# Replacements in a minibinder modelled against a bacterial Bro-N domain protein

The starting design is a helical minibinder of 73 residues that lies across helices and strands of its target, a bacterial Bro-N domain-containing protein. All structures and binding outcomes described here are computed, and none is measured.

Target sequence: MNEQQPFEAIKNRDEAGREYWSARALAKLLEYSEYRHFNPVIIKATEACANSGHAISDHFEEILAMVQIGSGAQRELKDIKLSRYACYLVVQNGDPSKPVIAAGQTYFALQTRRQGFLLRRKVFSS

Starting binder sequence: FSEELKKAIEEARGDPDLASGLATVAYIEYVKAGGKDKELLERARDLIMNGVTEETKEAAVEVAIEIYELLNQ

In silico complex, binder last:
């Protein structure tokens, strides 16, 4: 049984300790052969974020990233830091025929903290 | 434009994947800023959603430049 989650393996943290995922790294994990085919999914996720009343700026942040475009050549290109919620929205708008989409939905949803179950928080020392 | 943006623009002119990425980021930044030019937004969105190709990569770069010019005001 593999305990390592591939989505966890590409997680990053910023200077404040906030989790984020590179959109380009996530696209590769979700089996998009070309990143430009993932960009429509990102657009739909930003629309879903805004329509849900959440600020896009809290969940999607552009960055520059170096990418290899041939043997030994690298280019700077725009990438996007995705929050956990943004990643959840991305996988909800991804190709539902891909099994990895279902795995991503589970991974990103399971890290949502459950605030309603005080007993699960171990309110008290034992 | 910053030096990083100028470099990203020039690299994107030759590569539909880079052009698509640049247009996508520009689109998101414009939406974040409350951008009001609906035709510009629709043109950017359509280029991205239809898939940027060798034939449309320059158009994707140009829409990104238009957006960044507005954001730089």
């Amino acid at each position: 049984m593999n305990e390592q989650q591939p989505f966890e393996a590409i997680k990053n943290r910023d200077e404040a300790g906030r989790e984020y995922w590179s959109a380009r790294a996530l696209a590769k994990l979700l089996e998009y052969s070309e990143y430009r085919h993932f960009n429509p999914v990102i657009i739909k996720a930003t629309e879903a974020c805004a329509n849900s009343g959440h600020a896009i700026s809290d969940h999607f942040e552009e960055i520059l990233a170096m990418v290899q475009i041939g043997s030994g050549a690298q280019r700077e290109l725009k990438d996007i830091k995705l929050s956990r919620y943004a990643c959840y929205l991305v996988v909800q708008n991804g190709d539902p025929s891909k099994p990895v989409i279902a795995a991503g939905q589970t991974y990103f949803a399971l890290q949502t903290r459950r605030q309603g179950f005080l007993l699960r928080r171990k309110v008290f020392s034992s | 434009f910053s030096e990083e943006l100028k470099k990203a623009i020039e690299e994107a002119r030759g590569d539909p994947d880079l052009a698509s990425g640049l247009a996508t980021v520009a689109y998101i930044e414009y939406v974040k800023a409350g951008g009001k030019d609906k035709e510009l937004l629709e043109r950017a969105r359509d280029l991205i959603m239809n898939g940027v190709t060798e034939e449309t990569k320059e158009a994707a770069v140009e829409v990104a430049i238009e957006i960044y010019e507005l954001l730089n005001q």

Binder helix 2 runs through the middle of the interface, from Ser20 beside target Arg36 and Asn39, through Val25 against target Glu62, Lys78 and Ile80, to Lys32 at target Ile56, Ser57, Phe60 and Glu62. On one flank, helix 1 meets the target strands. On the other, helix 3 pairs Arg45 with target Glu47 and rests Ile48 and Met49 on target Pro40 and Ile43. Each round modifies the best design so far, called the template.

## 1. p.Glu4Leu/p.Glu11Pro/p.Ile28Arg

Bearing these three replacements, the binder is predicted to bind far less strongly, and the starting design remains the template. In helix 1, Glu4 lies against target Leu64, while Glu11 contacts target Arg75 and hydrogen-bonds to the Glu76 backbone. Ile28 of helix 2 rests on target Thr46. The variant cannot be placed reliably. Proline may disrupt its helix and arginine may suit a largely nonpolar site poorly, but their effects are not separated.

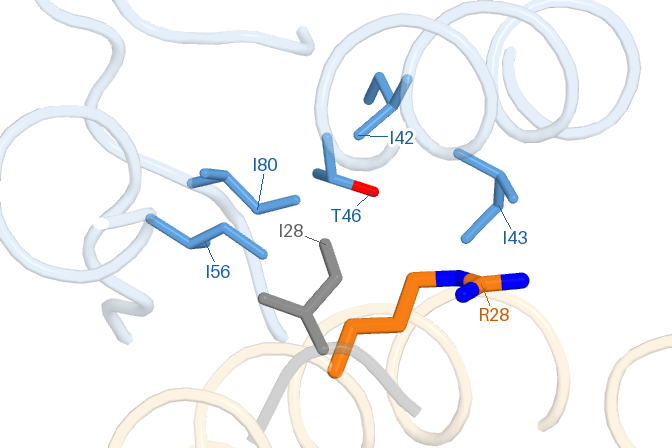
p.Ile28Arg overlaid on the template's pose, with the old side chain in gray, the new one in orange and target Ile42, Ile43, Thr46, Ile56 and Ile80 in blue. In every panel, a dashed line is a polar contact in that particular model; the text follows the consensus of the predictions, so the two can differ.

## 2. p.Arg45Glu

The computed reading of p.Arg45Glu is a probable large loss in affinity, so it is dropped. Arg45 in binder helix 3 forms a salt bridge with target Glu47, and the variant yields no dependable complex. Reversing the charge presumably removes that attraction and adds repulsion between the acids.

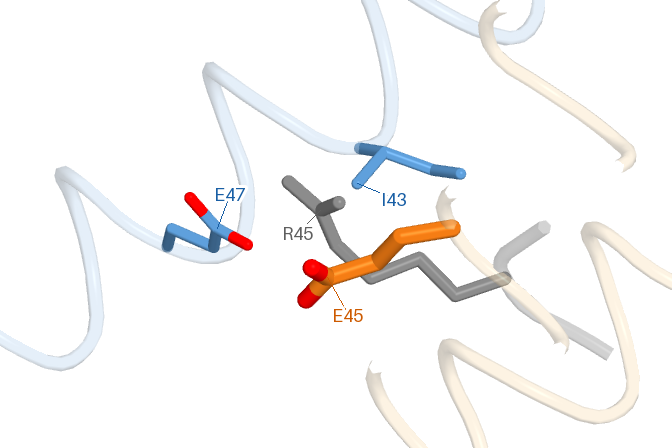
p.Arg45Glu with target Ile43 and Glu47.

## 3. p.Leu22Phe

Predicted affinity for p.Leu22Phe shows no real departure from the template, which is retained. Leu22 in helix 2 leans on target Lys78, which phenylalanine only grazes. Binder Glu4 and Val25 also lose touch with target Leu64 and Ile80, respectively, suggesting that this packing tolerates some loosening.

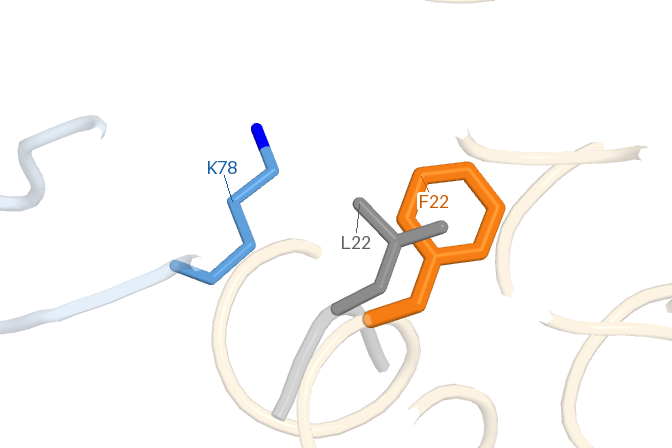
p.Leu22Phe beside target Lys78.

## 4. p.Glu42Lys

With p.Glu42Lys, the binder is expected to bind with about the same strength, and the replacement is not kept. Neither side chain at this helix 3 position engages the target steadily, which probably explains why a charge reversal matters so little.

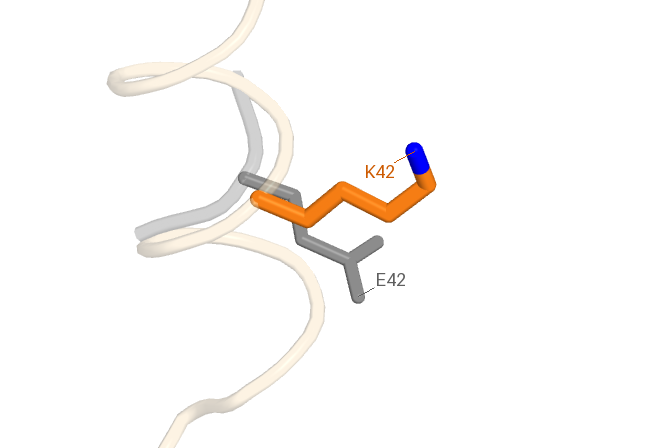
p.Glu42Lys, with no target residue near enough to be drawn.

## 5. p.Asp17Gln/p.Gly21Ser/p.Val25Leu

The prediction for this combination is a probable gain in affinity, and it becomes the template. All three positions lie in helix 2. Asp17 merely brushes the target, whereas Gln17 hydrogen-bonds to target Glu34 and the Arg36 backbone and lies against Arg36. Gly21 is similarly marginal, whereas Ser21 hydrogen-bonds to target Arg24 and touches Lys78. Leu25 keeps valine's target partners, Glu62, Lys78 and Ile80.

A longer, neutral amide plausibly suits target Glu34 better than another acid does, and leucine may fill its site more fully. No replacement can be credited individually.

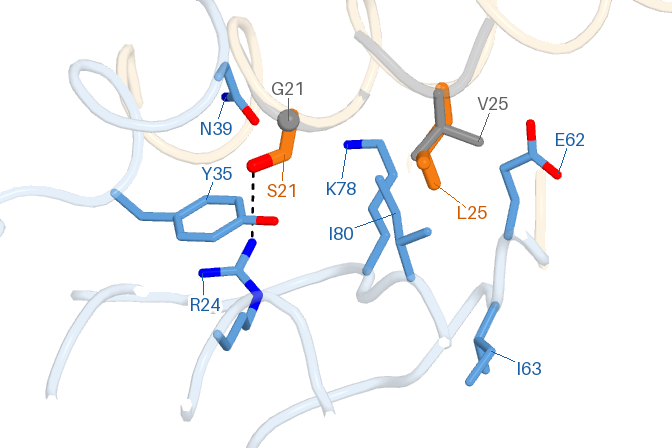
p.Val25Leu and p.Gly21Ser among target Arg24, Tyr35, Asn39, Glu62, Lys78 and Ile80.

## 6. p.Gln17Asp/p.Ser20Gln/p.Met49Ile

Modelled affinity for these replacements declines steeply from the template, and they are discarded. Asp17 trades glutamine's hydrogen bonds for a salt bridge with target Arg36, bringing its charge close to acidic Glu34. Gln20 bonds to the target Arg36 backbone but gives up serine's bond to Asn39. Met49 spans target Pro40, Ile43 and Lys44, while the shorter, branched isoleucine reaches only Pro40.

Hydrogen bonds from binder Ser21 and Val52 disappear as well. The new interactions apparently fail to offset these scattered losses.

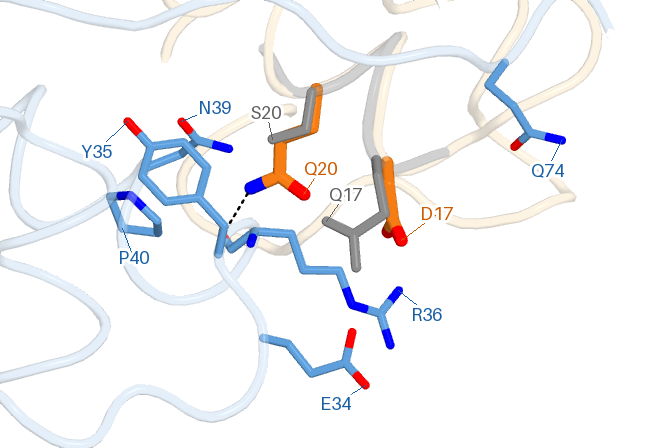
p.Gln17Asp and p.Ser20Gln with target Glu34, Arg36, Asn39 and Pro40.

## 7. p.Ala8Glu

Carrying p.Ala8Glu, the binder is predicted to bind more strongly, and this variant becomes the template. Ala8 in helix 1 scarcely reaches target Leu77. Glutamate extends to target Lys78, resting against it and forming a salt bridge. This charge pair seems to outweigh the packing lost between binder Leu18 and target Leu77, and between binder Glu29 and target Glu62.

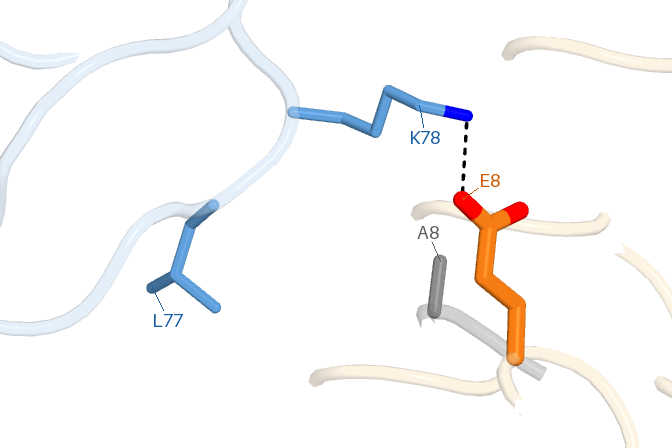
p.Ala8Glu with target Leu77 and Lys78.

## 8. p.Gln17Trp/p.Ser21Asn/p.Met49Trp

This set reads as a probable large loss in computed affinity and is not adopted. In the template, Gln17 bonds to target Glu34 and Arg36, Ser21 now only skims target Arg24, Tyr35 and Asn39, and Met49 covers the patch around target Ile43. No credible binding arrangement emerges for the variant. Every replacement adds bulk, so crowding is plausible, although its source is unresolved.

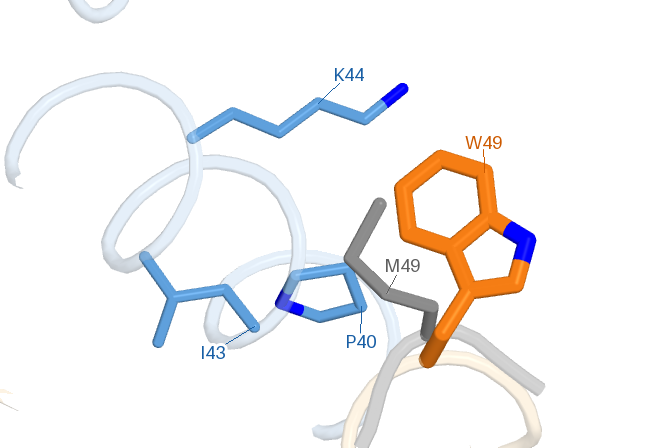
p.Met49Trp with target Pro40, Ile43 and Lys44.

## 9. p.Arg45Leu

Predicted affinity for p.Arg45Leu falls far below that of the template, which stands. Arg45 both lies against target Glu47 and pairs with its charge, and with leucine the binder's placement becomes uncertain. Since leucine introduces no repulsive charge, this round and round 2 together suggest that the salt bridge itself matters.

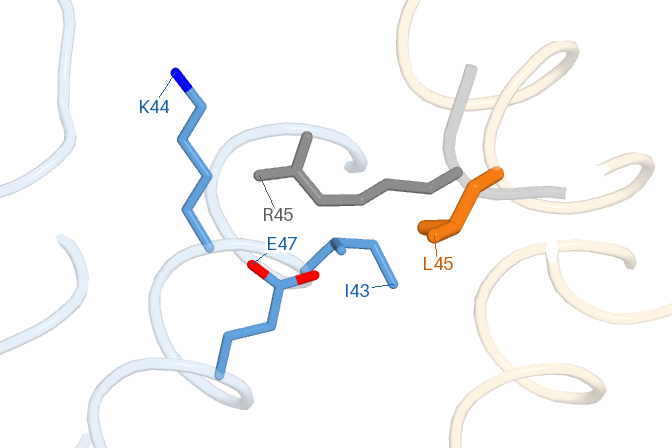
p.Arg45Leu with target Ile43, Lys44 and Glu47.

## 10. p.Gln17Ser/p.Leu18Glu/p.Arg45Phe

With these replacements, the binder is expected to bind much less strongly, and none is carried forward. Ser17 and Phe45 lack steady contacts, forfeiting the links to target Glu34, Arg36 and Glu47. In helix 2, where Leu18 only brushes target Arg75 and Leu77, Glu18 rests on Leu77 and forms a salt bridge with target Arg24.

The binder shifts, bringing its Glu8 near the like charge of target Glu62 and breaking the bridge from its Glu11 to target Arg75. The added charge pair appears unable to compensate.

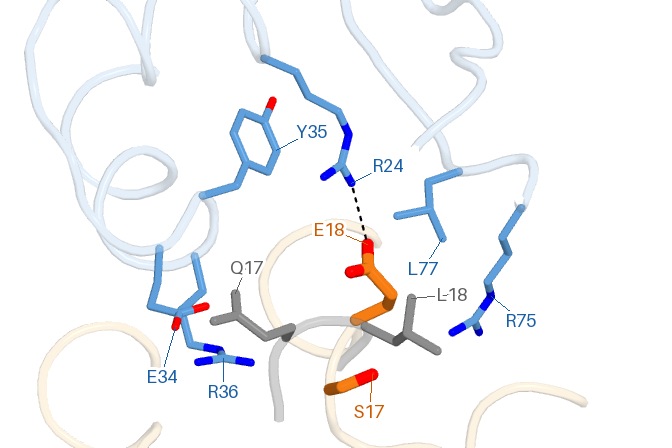
p.Gln17Ser and p.Leu18Glu with target Arg24, Glu34, Arg36, Arg75 and Leu77.

## 11. p.Ser20Trp

For p.Ser20Trp, the modelling points to a probable large loss in affinity, leaving the template unchanged. Ser20 nestles against target Arg36 and hydrogen-bonds to Asn39, whereas the variant finds no convincing position. The indole ring is probably too large for a place where helix 2 approaches the target so closely.

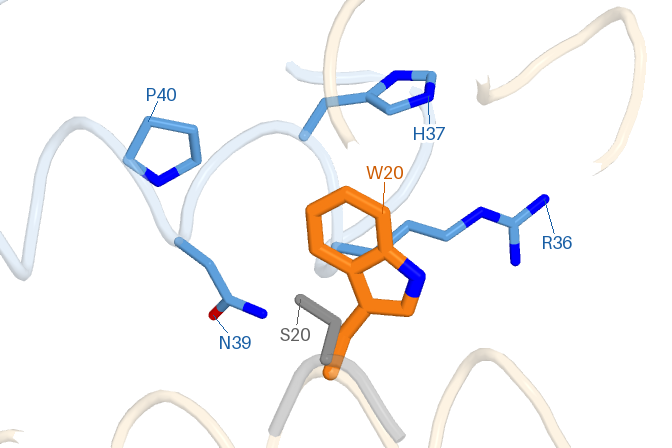
p.Ser20Trp with target Arg36, His37, Asn39 and Pro40.

## 12. p.Gln17Tyr/p.Ser20Tyr/p.Ile28Ala

Computed affinity for this trio drops sharply from the template, and it is set aside. Tyrosines supplant the side chains that bond to target Glu34, Arg36 and Asn39, while alanine trims Ile28, which lightly touches an isoleucine-rich target patch. The resulting complex is unreliable. In view of round 11, a ring at binder position 20 could suffice to explain this, though the other changes may contribute.

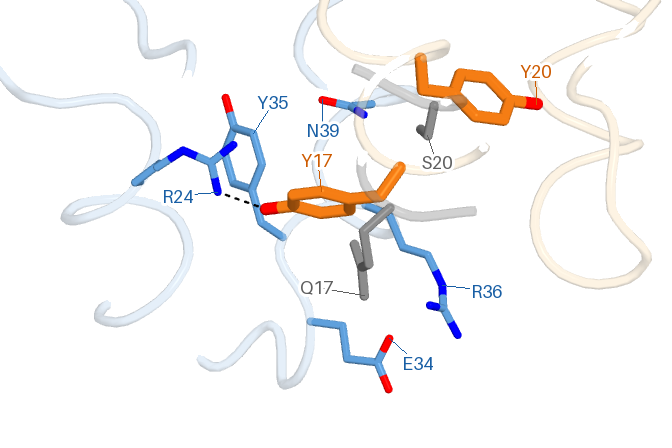
p.Gln17Tyr and p.Ser20Tyr with target Arg24, Glu34, Tyr35, Arg36 and Asn39.

## 13. p.Gln17Ala/p.Tyr27Phe/p.Arg45Trp

Bearing this combination, the binder is predicted to bind far more weakly, so the template stays. Its Tyr27, in helix 2, rests on target Ile43 and hydrogen-bonds to Glu47, the partner of binder Arg45. The replacements remove both the hydroxyl and the positive charge facing that acid, along with the amide of binder Gln17. No trustworthy placement remains, and the loss cannot be apportioned.

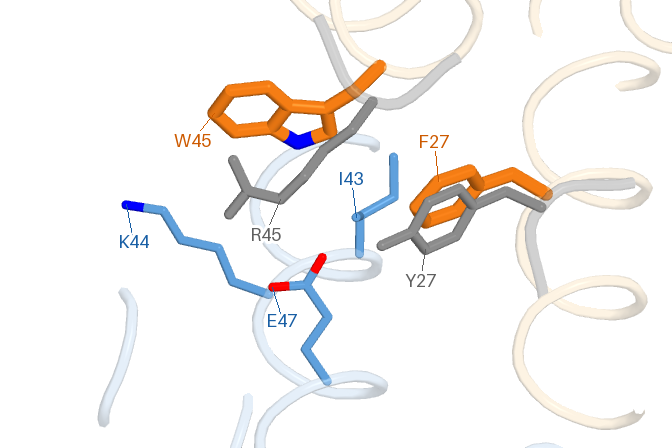
p.Arg45Trp and p.Tyr27Phe with target Ile43, Lys44 and Glu47.

## 14. p.Val52Asp

The computed verdict on p.Val52Asp is a probable large loss in affinity, and it is not retained. Val52, in the loop after helix 3, hydrogen-bonds through its backbone to target Arg36. Aspartate keeps this bond and adds packing there. However, binder Gln17 loses its bond to the Arg36 backbone, and binder Ser20 and Ile48 lose packing on target Arg36 and Pro40, respectively. The acid may disturb the fit around the arginine despite complementing its charge.

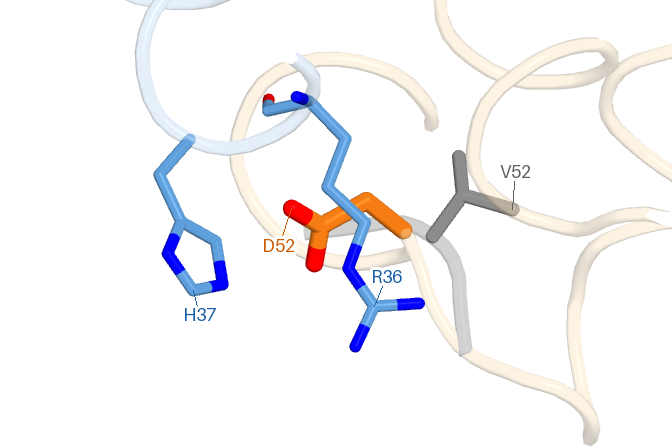
p.Val52Asp with target Arg36 and His37.

## 15. p.Glu8Trp/p.Arg45Tyr/p.Ile48Thr

Expected affinity for these replacements lies far below that of the template, which is kept. They eliminate the charges paired with target Lys78 and Glu47, and put a smaller, polar residue where Ile48 covers target Asn39, Pro40 and Ile43. The variant has no well-defined bound position. Losing binder Arg45 is damaging by itself in earlier rounds, so little can be inferred about the other two sites.

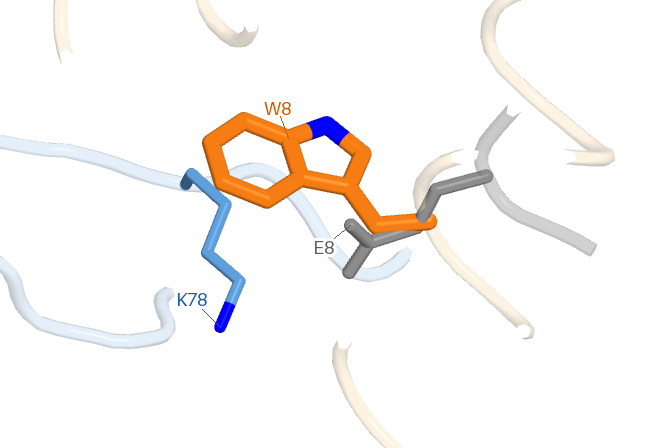
p.Glu8Trp beside target Lys78.

## 16. p.Val52Ala

With p.Val52Ala, the binder is modelled to bind much less strongly, and valine is kept. The backbone bond to target Arg36 is lost, alanine makes no lasting contact, and the binder shifts. Taken with round 14, this suggests that valine's branched, nonpolar side chain helps position the loop, even though the direct contact uses the backbone.

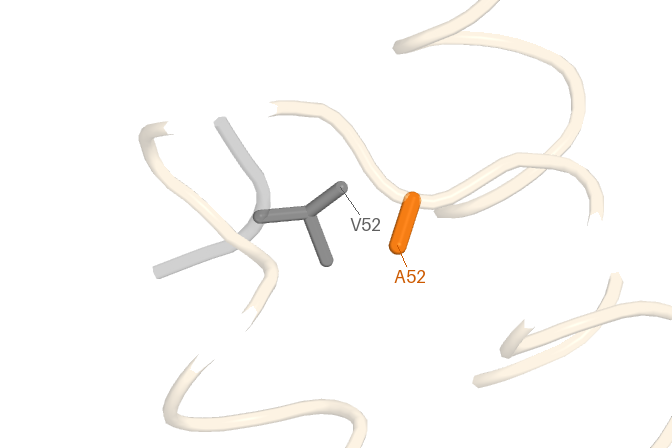
p.Val52Ala, with the template overlaid on the variant's pose and no target residue close enough to be drawn.

## 17. p.Lys32Ile

The prediction for p.Lys32Ile is a probable large drop in affinity, and it is rejected. Lys32 of helix 2 lies along target Ile56 and Ser57 and hydrogen-bonds to the Phe60 backbone. Isoleucine has neither the reach nor a side-chain donor, which may explain why the variant cannot be positioned with confidence.

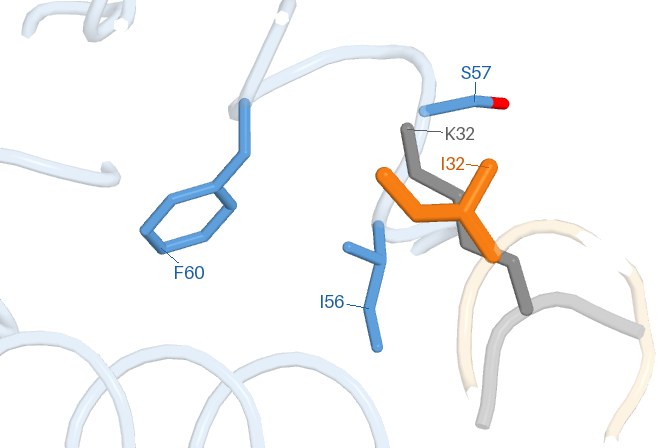
p.Lys32Ile with target Ile56, Ser57 and Phe60.

## 18. p.Pro16Glu/p.Ser20Gln/p.Met49Tyr

Modelled affinity for this set shows a large decline, and the template is unchanged. Pro16, at the start of helix 2, hardly meets target Arg36, while Ser20 bonds to target Asn39 and Met49 covers target Pro40, Ile43 and Lys44. The variant's placement is too uncertain for contacts to explain the result. It shares p.Ser20Gln with round 6, but both rounds also replace binder Met49, so neither isolates the cause.

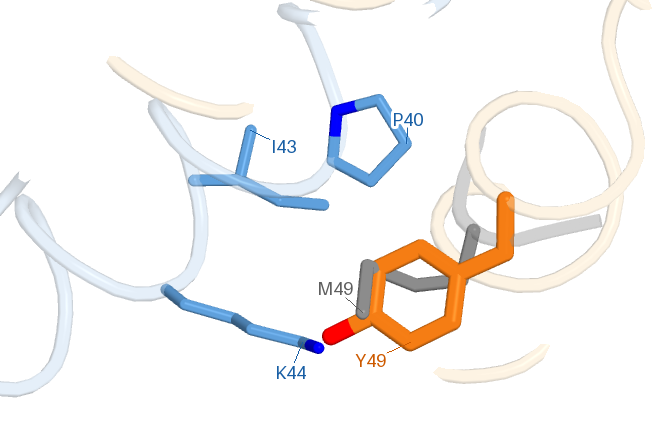
p.Met49Tyr with target Pro40, Ile43 and Lys44.

## 19. p.Ser21Glu

Bearing p.Ser21Glu, the binder is predicted to bind far less strongly, and serine stays. Ser21 makes only glancing contact with target Arg24, Tyr35 and Asn39, whereas glutamate gains a salt bridge with Arg24. The contacts therefore do not explain the loss. One possibility is that a site accommodating glycine or serine cannot easily bury a larger, charged group.

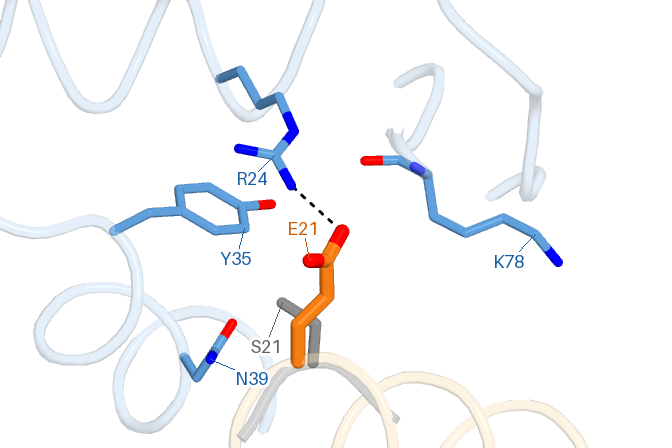
p.Ser21Glu with target Arg24, Tyr35, Asn39 and Lys78.

## The resulting design and the target's preferences

The best design is the template from round 7, carrying p.Ala8Glu/p.Asp17Gln/p.Gly21Ser/p.Val25Leu. It is predicted to bind far better than the starting design, and its interface is modelled with confidence.

Final binder sequence: FSEELKKEIEEARGDPQLASSLATLAYIEYVKAGGKDKELLERARDLIMNGVTEETKEAAVEVAIEIYELLNQ

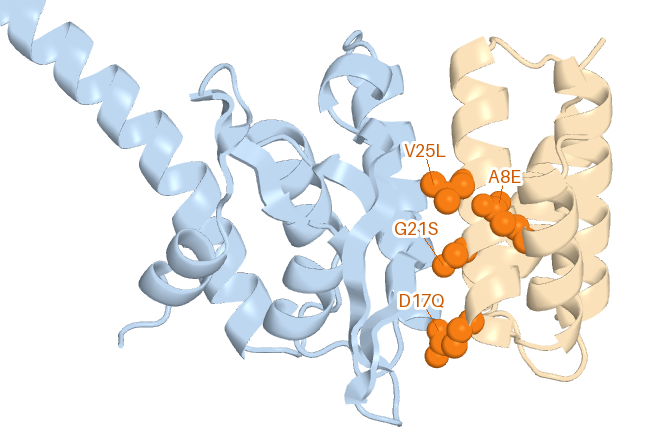
The whole final complex, with the target in pale blue, the binder in pale orange and side chains that differ from the start as orange spheres.

The predictions favor long, charged binder side chains at specific sites: Arg45 opposite target Glu47, Glu8 opposite target Lys78, and Lys32 reaching the target Phe60 backbone. Around target Arg36 and Asn39, they favor a small hydrogen-bonding serine at binder position 20 and valine in the loop at 52. Each of these preferences is supported by a single replacement.

Other preferences rest on contacts and combined replacements, and are less certain. They include a neutral amide at binder position 17 facing target Glu34, leucine at 25 against the target strands, and a tyrosine hydroxyl at 27 for target Glu47. Binder Ile48 and Met49 supply nonpolar cover for target Pro40 and Ile43. There is some latitude at binder positions 22 and 42, which accept phenylalanine and lysine, respectively.

The predictions disfavor removing the binder's charge at 32 or 45, adding bulk at 20, and shrinking the valine at 52. They also disfavor acids at 21 and 52, even though target arginines lie nearby. On this surface, a new charge pair appears to help only where the side chain fits and the neighboring hydrogen bonds and packing largely survive.